# Substitutions in an antibody Fv directed at an actinomycete DUF397 domain-containing protein

Target sequence: MSSEDATSLLFTGIDPNTGGGGSPTVWVDDENWDILVQSTTADGATITKIGDTEWVPGHAKGVPAHESVIRIPSRMVPILRKACDVAEQRAAADGS

Starting Fv, heavy and light variable domains: VH: QVQLVQSGAEVVKPGASVKVSCKASGYTFSNPWIHWVRQAPGQGLEWIGSISRYSGKTNYAQKFQGRATLTVDTSISTAYMELSRLRSDDTAVYYCTRRASYKGKRKKVWGKGTTVTVSS VL: DIVMTQTPLSLSVTPGQPASISCKSSQSVDDPDIPTIVSWYLQKPGQSPQSLIYKVSNRYSGVPDRFSGSGSGTDFTLKISRVEAEDVGVYYCGQATANGTTFGSGTKVEIK

Predicted starting complex, target first:
């Protein structure tokens, strides 16, 4: 799509406790209905626990270098739920 | 490359049911929703409903609620539309349609249609 | 349900001349969570419908740039800047919402 790629991102919500700096934020990408999340990197202990556990039998352990673990605060759960609903509803409307 | 292949024409009696299939070839579809649209002879387009291949969630036009049933079989990339208690005014061409994206190009794919004739 | 009123019902155009088709919805489509999703379709004689325009003004791949869509609120327009012989057929608008799609009744475009 054109130089208006920013118009394809649907702002869904920001942490209600924002101080104006980097705050958890959620968008829906209206080209493919992915959810984009800005939030803090999980702490090292959490990442290590995730990477050292076999969550799915036969699946390789570890967090690949090109992937990240982020933490979304529980106060953002209603906004994340809204983003999921918006993504699904917009995909349904677009497919018609 | 990207096609929706529909089942063949049907002639059915009033009161019976019909089940139309729509098979996707390929996996480049970017939208999980499959939509069903019909067109009676000499008439316009009429939306029947939609189904998500990810969740199986359905939406139906009010007119078809309780008569139309949409299903998917993801193992064979096929969606189905069943219409029950058929009447003569259900005679129409039934289309499936779905959005695809191939190499960044946005396309909307329509099946060729399945003619359903309800005749005594 | 939203009603899409499409005008005119038929249009006879001299080749090379412009054409304009109007579609008016009974309710505003400017939902903040599901912004305007109005589409335009062409059905050539004996063929399946084909999609021309999505999200009011965006052309699908392969659609000639002589087709343009515009509008907001309840009023939407498809324009063909110079009608060609292959543009003959029935044009439909459609408005999609979370609860489904409503089509206009169609506009038959013919060449004089």
């Amino acid at each position: 799509m054109s130089s208006e790629d920013a118009t394809s991102l649907l702002f869904t919500g920001i942490d209600p406790n924002t101080g104006g700096g980097g705050s958890p934020t959620v968008w829906v990408d209206d080209e493919n209905w992915d959810i984009l999340v800005q939030s803090t990197t999980a702490d090292g202990a959490t990442i290590t626990k995730i990477g050292d556990t076999e969550w799915v039998p036969g699946h390789a352990k570890g967090v690949p270098a090109h992937e990240s673990v982020i933490r979304i605060p529980s106060r953002m759960v209603p906004i994340l739920r809204k983003a999921c609903d918006v993504a699904e509803q917009r995909a349904a409307a677009d497919g018609s | 490359q990207v096609q929706l292949v529909q089942s063949g024409a049907e002639v059915v009696k009033p009161g019976a049911s019909v089940k139309v299939s729509c098979k996707a070839s390929g996996y480049t579809f970017s939208n999980p929703w499959i939509h069903w649209v019909r067109q009676a002879p000499g008439q316009g387009l009429e939306w029947i409903g939609s189904i998500s291949r990810y969740s199986g969630k359905t939406n139906y036009a009010q007119k078809f609620q309780g008569r139309a049933t949409l299903t998917v079989d993801t193992s064979i990339s096929t969606a189905y539309m069943e219409l029950s208690r058929l009447r003569s005014d259900d005679t129409a061409v039934y289309y499936c349609t779905r959005r695809a994206s191939y190499k960044g190009k946005r396309k909307k794919v329509w099946g060729k249609g399945t003619t359903v004739t309800v005749s005594s | 349900d939203i009603v899409m009123t499409q005008t005119p019902l038929s249009l006879s155009v001299t080749p090379g001349q412009p054409a304009s088709i109007s579609c008016k919805s009974s309710q505003s489509v400017d939902d903040p969570d599901i912004p305007t999703i109005v589409s335009w379709y062409l059905q050539k004689p004996g063929q399946s419908p084909q999609s021309l325009i999505y999200k009011v003004s965006n052309r699908y791949s392969g659609v000639p740039d002589r087709f343009s869509g515009s509008g907001s609120g309840t009023d939407f327009t498809l324009k063909i800047s110079r009608v060609e012989a292959e543009d003959v057929g029935v044009y439909y608008c459609g408005q999609a919402t979370a609860n489904g799609t409503t089509f206009g009744s169609g506009t038959k475009v013919e060449i004089k």

The site comprised the target's C-terminal helix, including E88 to G95, the final residue S96, and a second segment, D30 to W33, running from a loop into a strand. Numbering is sequential along each chain rather than by an antibody convention, and binder residues are labelled heavy or light. All structures and binding effects described here were computed, and none was measured. Each variant was built on and compared with the best design so far, called the reference.

## Heavy CDR3 and CDR1

The first variant combined heavy R106->I and heavy K108->E. R106 had formed salt bridges with target E31 and D94, and K108 had hydrogen-bonded to the backbone of target G95 and S96. The pair was predicted to make the binder bind far worse. No reliable complex emerged, plausibly because two positive charges were removed, and a negative one added, beside an acidic surface.

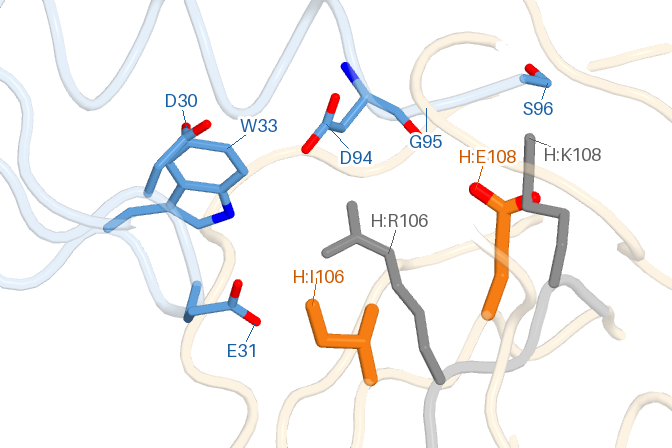
Heavy R106->I and K108->E near target E31, D94, G95 and S96, with old side chains in gray, new ones in orange and target residues in blue. Dashes in these pictures mark polar contacts in a single prediction; some don't hold up in repeat predictions, and the text doesn't count them.

Heavy N31->D was paired with heavy T97->R. N31 had rested against target W33 and A91 and hydrogen-bonded to the A91 backbone, while T97 grazed target G95. Given these substitutions, the model expected greatly diminished binding. The pose became uncertain. Aspartate lacks the amide hydrogen-bond donor of asparagine, and arginine may have crowded the helix end.

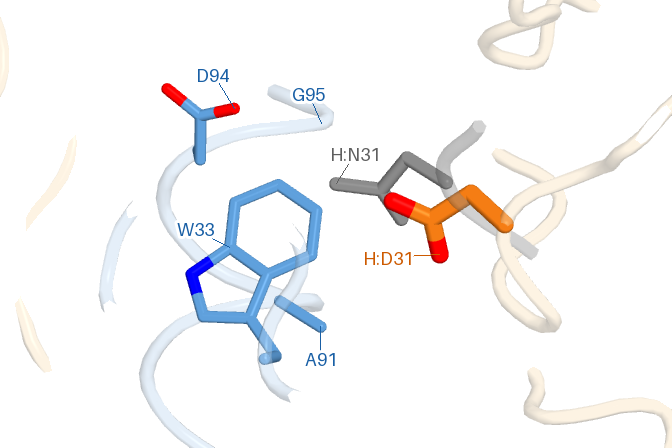
Heavy N31->D beside target W33, A91, D94 and G95.

## The light-chain flank of the helix

Heavy T97->L accompanied light P35->S, which replaced a proline lying against target R90; T97 had only its marginal contact with target G95. Adding both was expected to weaken binding. The leucine reached target S96 and the serine's backbone hydrogen-bonded to R90, but light D33 and I34 lost their contacts with target K82, V86 and Q89, suggesting that light CDR1 had resettled.

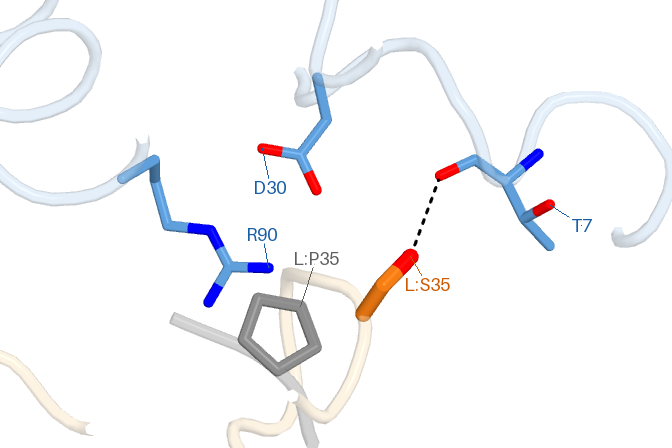
Light P35->S near target R90, with the old binder superposed on the new pose.

Light P35->L, at the same contact with target R90, was combined with light T101->D, where threonine had hydrogen-bonded to target S96. According to the structural model, binding decreased. Both contacts survived and others appeared, although light CDR1 stopped packing against target V86 and Q89. Placing an acid beside the target's terminal carboxylate may have been costly.

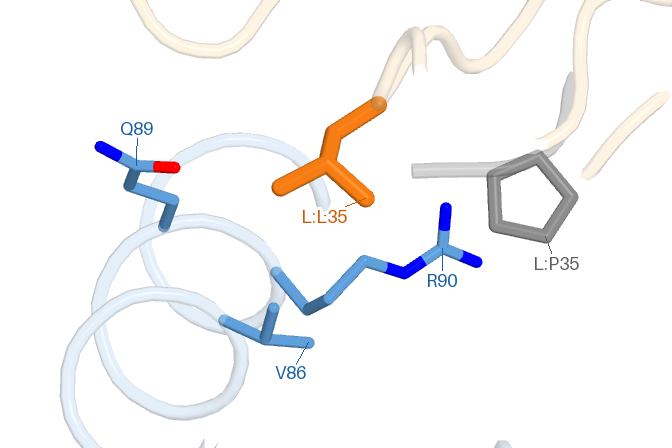
Light P35->L near target V86, Q89 and R90, with the old binder superposed on the new pose.

## The heavy-chain flank of the helix

Heavy N31->W and heavy W33->Y altered the asparagine bonded to target A91 and the tryptophan covering target E88, A91 and A92. The change seemed to hurt predicted binding severely. The model could not place the binder confidently, perhaps because an indole at heavy 31 was too large and could not reproduce the amide's interactions.

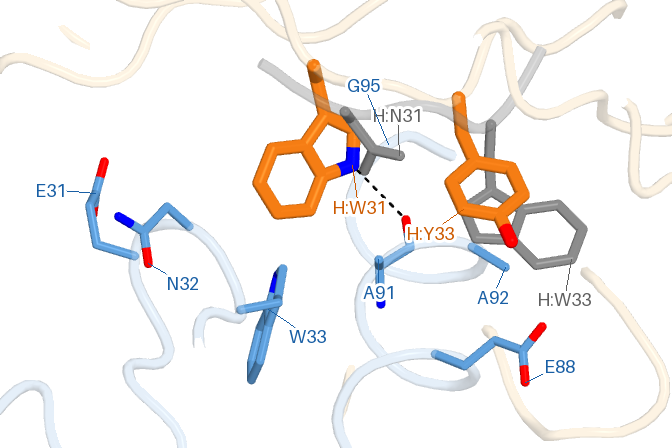
Heavy N31->W and W33->Y near target W33, E88, A91 and A92.

The next variant carried heavy S30->R, K57->S and K108->P with light T101->S. Heavy S30 had brushed target W33, heavy K57 had paired with target E88, and heavy K108 and light T101 had both bonded to target S96. Grafting these onto the reference greatly loosened its modelled grip. No dependable pose remained. Loss of the lysine at the target's terminus was one possible cause among several.

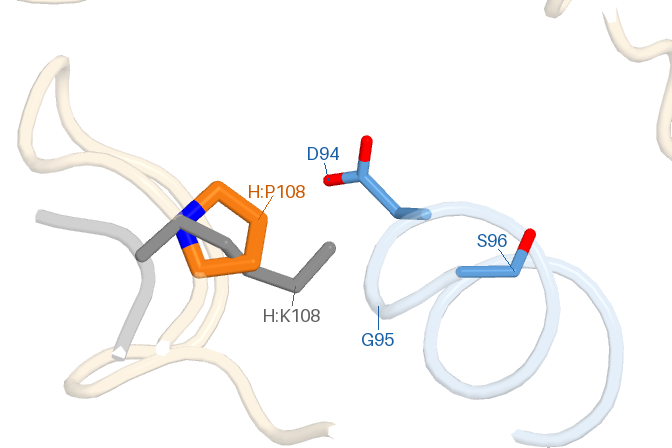
Heavy K108->P beside target D94, G95 and S96.

Heavy S30->G, K57->V and R98->K were introduced with light I34->V. The serine had lightly touched target W33, the lysine had bridged to target E88, the arginine had no persistent contact, and the isoleucine had leaned on target Q89. This set was predicted to bind much worse. With no trustworthy complex to inspect, the loss could not be assigned to one substitution.

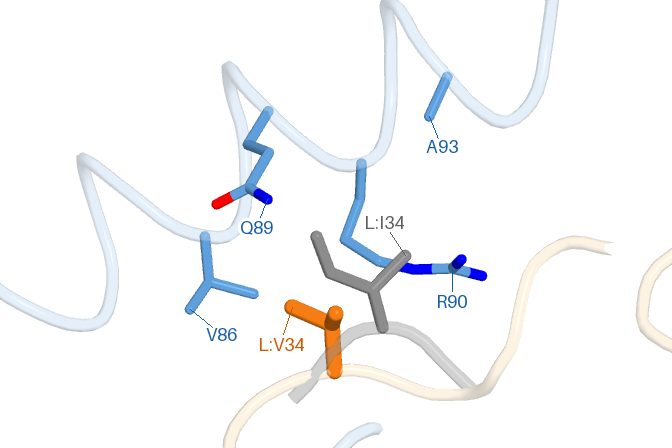
Light I34->V near target V86, Q89, R90 and A93.

Heavy W33->F was paired with heavy H35->N. The tryptophan had covered target E88, A91 and A92; the histidine had packed against target G95 and S96 and bonded to the backbone of A92 and S96. The model expected improved binding, and the variant became the reference. Phenylalanine kept the tryptophan's partners, and asparagine bonded to the G95 backbone. Heavy P32 now met target A91, and heavy S55 bonded to target E88, while heavy K57 exchanged its salt bridge for packing. The smaller side chains may have let the helix seat more closely.

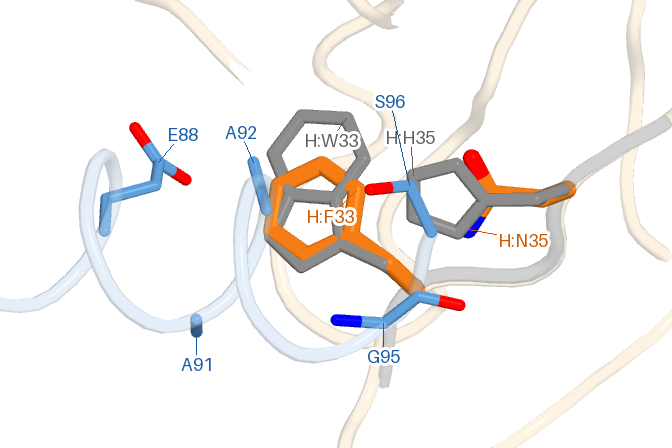
Heavy W33->F and H35->N against target E88, A91, A92, G95 and S96.

Heavy S52->R and S55->R replaced serines that had, respectively, skimmed and hydrogen-bonded to target E88. Their addition was expected to make binding far weaker. The binder no longer adopted a well-defined pose. Although arginine complements glutamate in charge, two long side chains beside heavy K57 probably brought crowding and mutual repulsion.

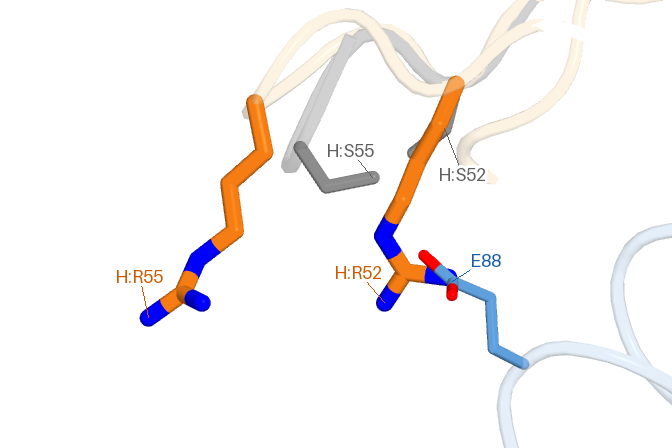
Heavy S52->R and S55->R near target E88, with the variant superposed on the earlier design's pose.

Heavy F33->Y, N59->L and R99->S were combined with light P35->G. The phenylalanine had covered target E88, A91 and A92, the asparagine had no stable partner, the arginine had packed and paired with target D94, and the proline had touched target R90. In the structural model, binding declined. Tyrosine added a hydrogen bond to E88 as heavy S55 lost its own, serine bonded to D94, and leucine remained unengaged. Glycine scarcely reached R90, so reduced packing may have outweighed the new polar contacts.

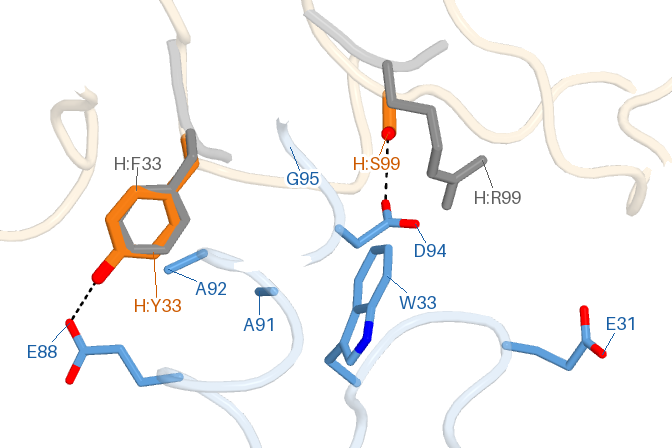
Heavy F33->Y and R99->S near target W33, E88, A91, A92 and D94.

## Both flanks and the second target segment

Heavy F33->W restored the original ring over target E88, A91 and A92, while light D33->A removed an aspartate that had bridged to target K82, touched V86 and bonded to R90 through its backbone. The change appeared to hurt predicted binding. Tryptophan kept the same partners and the heavy K57 salt bridge returned, but heavy P32 left target A91 and the alanine made no lasting contact. Either substitution could have been responsible.

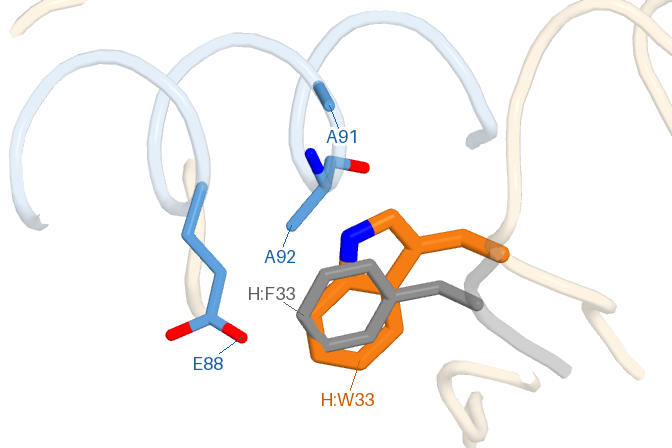
Heavy F33->W against target E88, A91 and A92.

Light P35->F, at the contact with target R90, was paired with light G100->L, at a position without a steady partner. Grafting them onto the reference improved its modelled grip, and both were carried forward. Phenylalanine spanned target R90 and A93, and light I37 gained target D94, although light D33 and I34 lost contacts. The broad ring probably covered this helix face better. The leucine did not engage the target, and its contribution was unresolved.

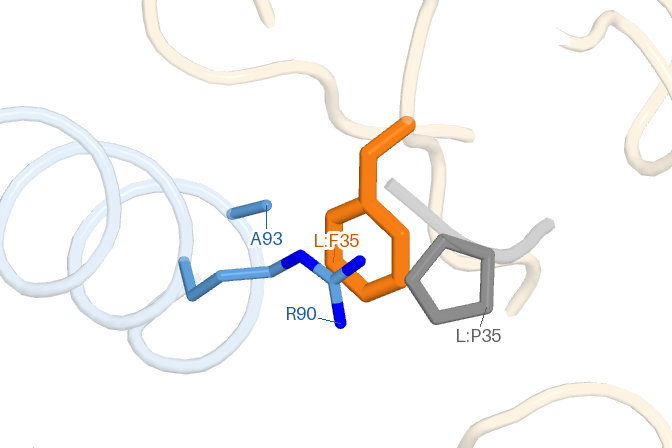
Light P35->F against target R90 and A93, with the old binder superposed on the new pose.

Heavy N31->F and R99->F were introduced with light N58->R and T97->M. Heavy N31 had packed on target W33 and A91 and bonded to A91 and D94, with which heavy R99 also paired. Light N58 had been unengaged, and light T97 had grazed target A92 and A93. The variant was predicted to bind far worse. No convincing pose was found, consistent with heavy 31 needing a small polar side chain, though the other substitutions may have contributed.

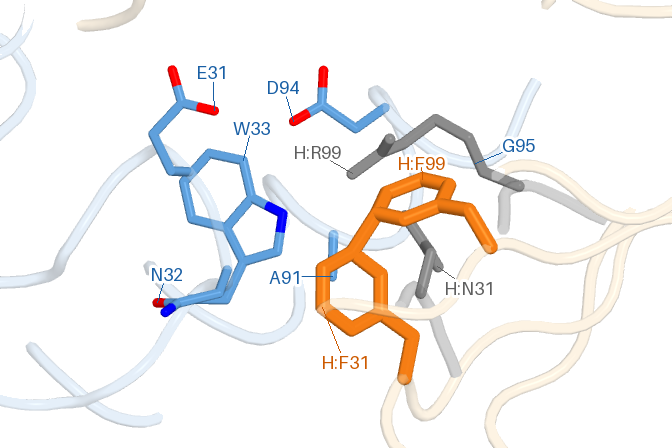
Heavy N31->F and R99->F near target W33, A91 and D94.

Heavy S52->L accompanied light F35->Q, N58->K and A96->T. The serine had skimmed target E88, the phenylalanine had covered target R90 and A93, the asparagine had no regular partner, and the alanine had met target A93. The model expected diminished binding. The pose shifted: threonine reached target A92, A93 and S96, but glutamine and lysine made no steady contact, and leucine still only skimmed E88. Heavy N31 and P32 stopped packing on target A91. Losing the ring and adding bulk beside A93 may have displaced the helix.

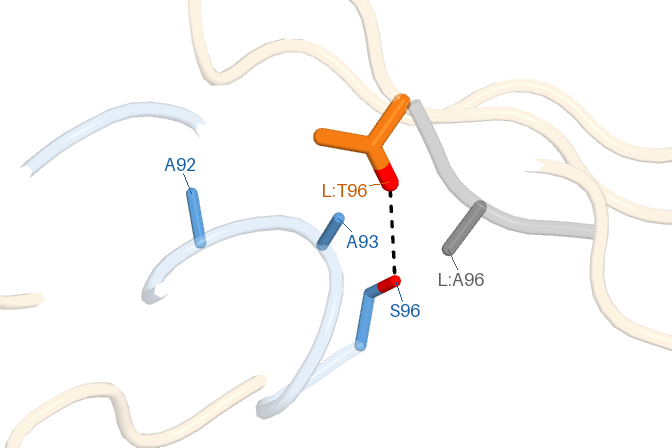
Light A96->T beside target A92, A93 and S96.

Heavy S30->G, R99->M and S101->L were combined with light I37->V. Heavy S30 had brushed target W33, heavy R99 had paired with target D94, heavy S101 had been unengaged, and light I37 had packed on target A93 and D94. Adding these was expected to tighten binding, and the variant became the reference. Methionine lay against W33 and leucine against target N32, while glycine and valine kept their predecessors' contacts. Light K55 gained a salt bridge to D94, and heavy R106 lost the one to target E31. Nonpolar coverage of the second segment probably helped, although no substitution was tested alone.

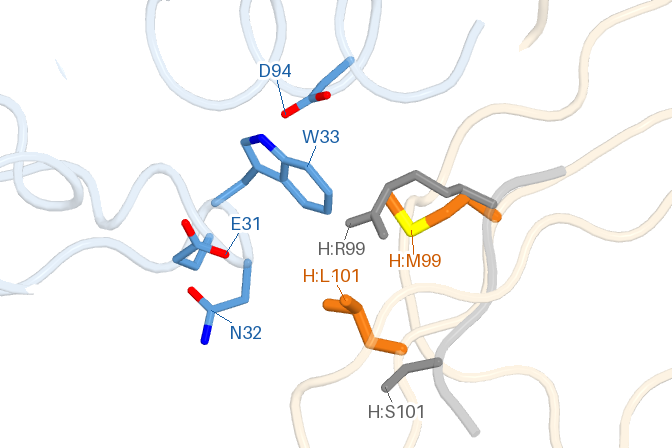
Heavy R99->M and S101->L near target E31, N32, W33 and D94.

## The complete interface

This last reference was the best design, with a confidently modelled interface and far better predicted binding than the starting Fv. It carried heavy S30->G, W33->F, H35->N, R99->M and S101->L, and light P35->F, I37->V and G100->L.

Final sequence: VH: QVQLVQSGAEVVKPGASVKVSCKASGYTFGNPFINWVRQAPGQGLEWIGSISRYSGKTNYAQKFQGRATLTVDTSISTAYMELSRLRSDDTAVYYCTRMALYKGKRKKVWGKGTTVTVSS VL: DIVMTQTPLSLSVTPGQPASISCKSSQSVDDPDIFTVVSWYLQKPGQSPQSLIYKVSNRYSGVPDRFSGSGSGTDFTLKISRVEAEDVGVYYCGQATANLTTFGSGTKVEIK

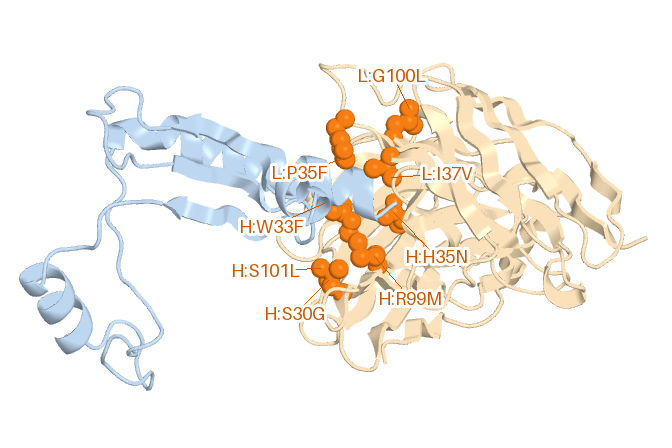
The final complex, with the target in pale blue, the binder in pale orange and side chains that differ from the start as orange spheres.

The predictions favored a binder that flanked the target helix with aromatic rings: heavy F33 over E88, A91 and A92, and light F35 over R90 and A93. Compact light V37 and A96 completed the packing around target A93, and flexible nonpolar heavy M99 and L101 covered target W33 and N32.

Favored polar contacts came from small side chains, with heavy N31 and N35 bonding to the target backbone at A91 and G95, and heavy S55 and light T101 to target E88 and S96. Basic residues suited the acidic patch and terminus: heavy R106 at target D94, light K55 at D30 and D94, and heavy K108 at S96. The starting salt bridges from heavy K57 and R99, by contrast, were absent from the best design.

The predictions disfavored variants that replaced heavy N31 or K108, put acids near the target's terminus, crowded target E88 with arginines, or placed serine, glycine, leucine or glutamine at light 35. Because every variant carried several substitutions, these preferences remained inferences about individual positions.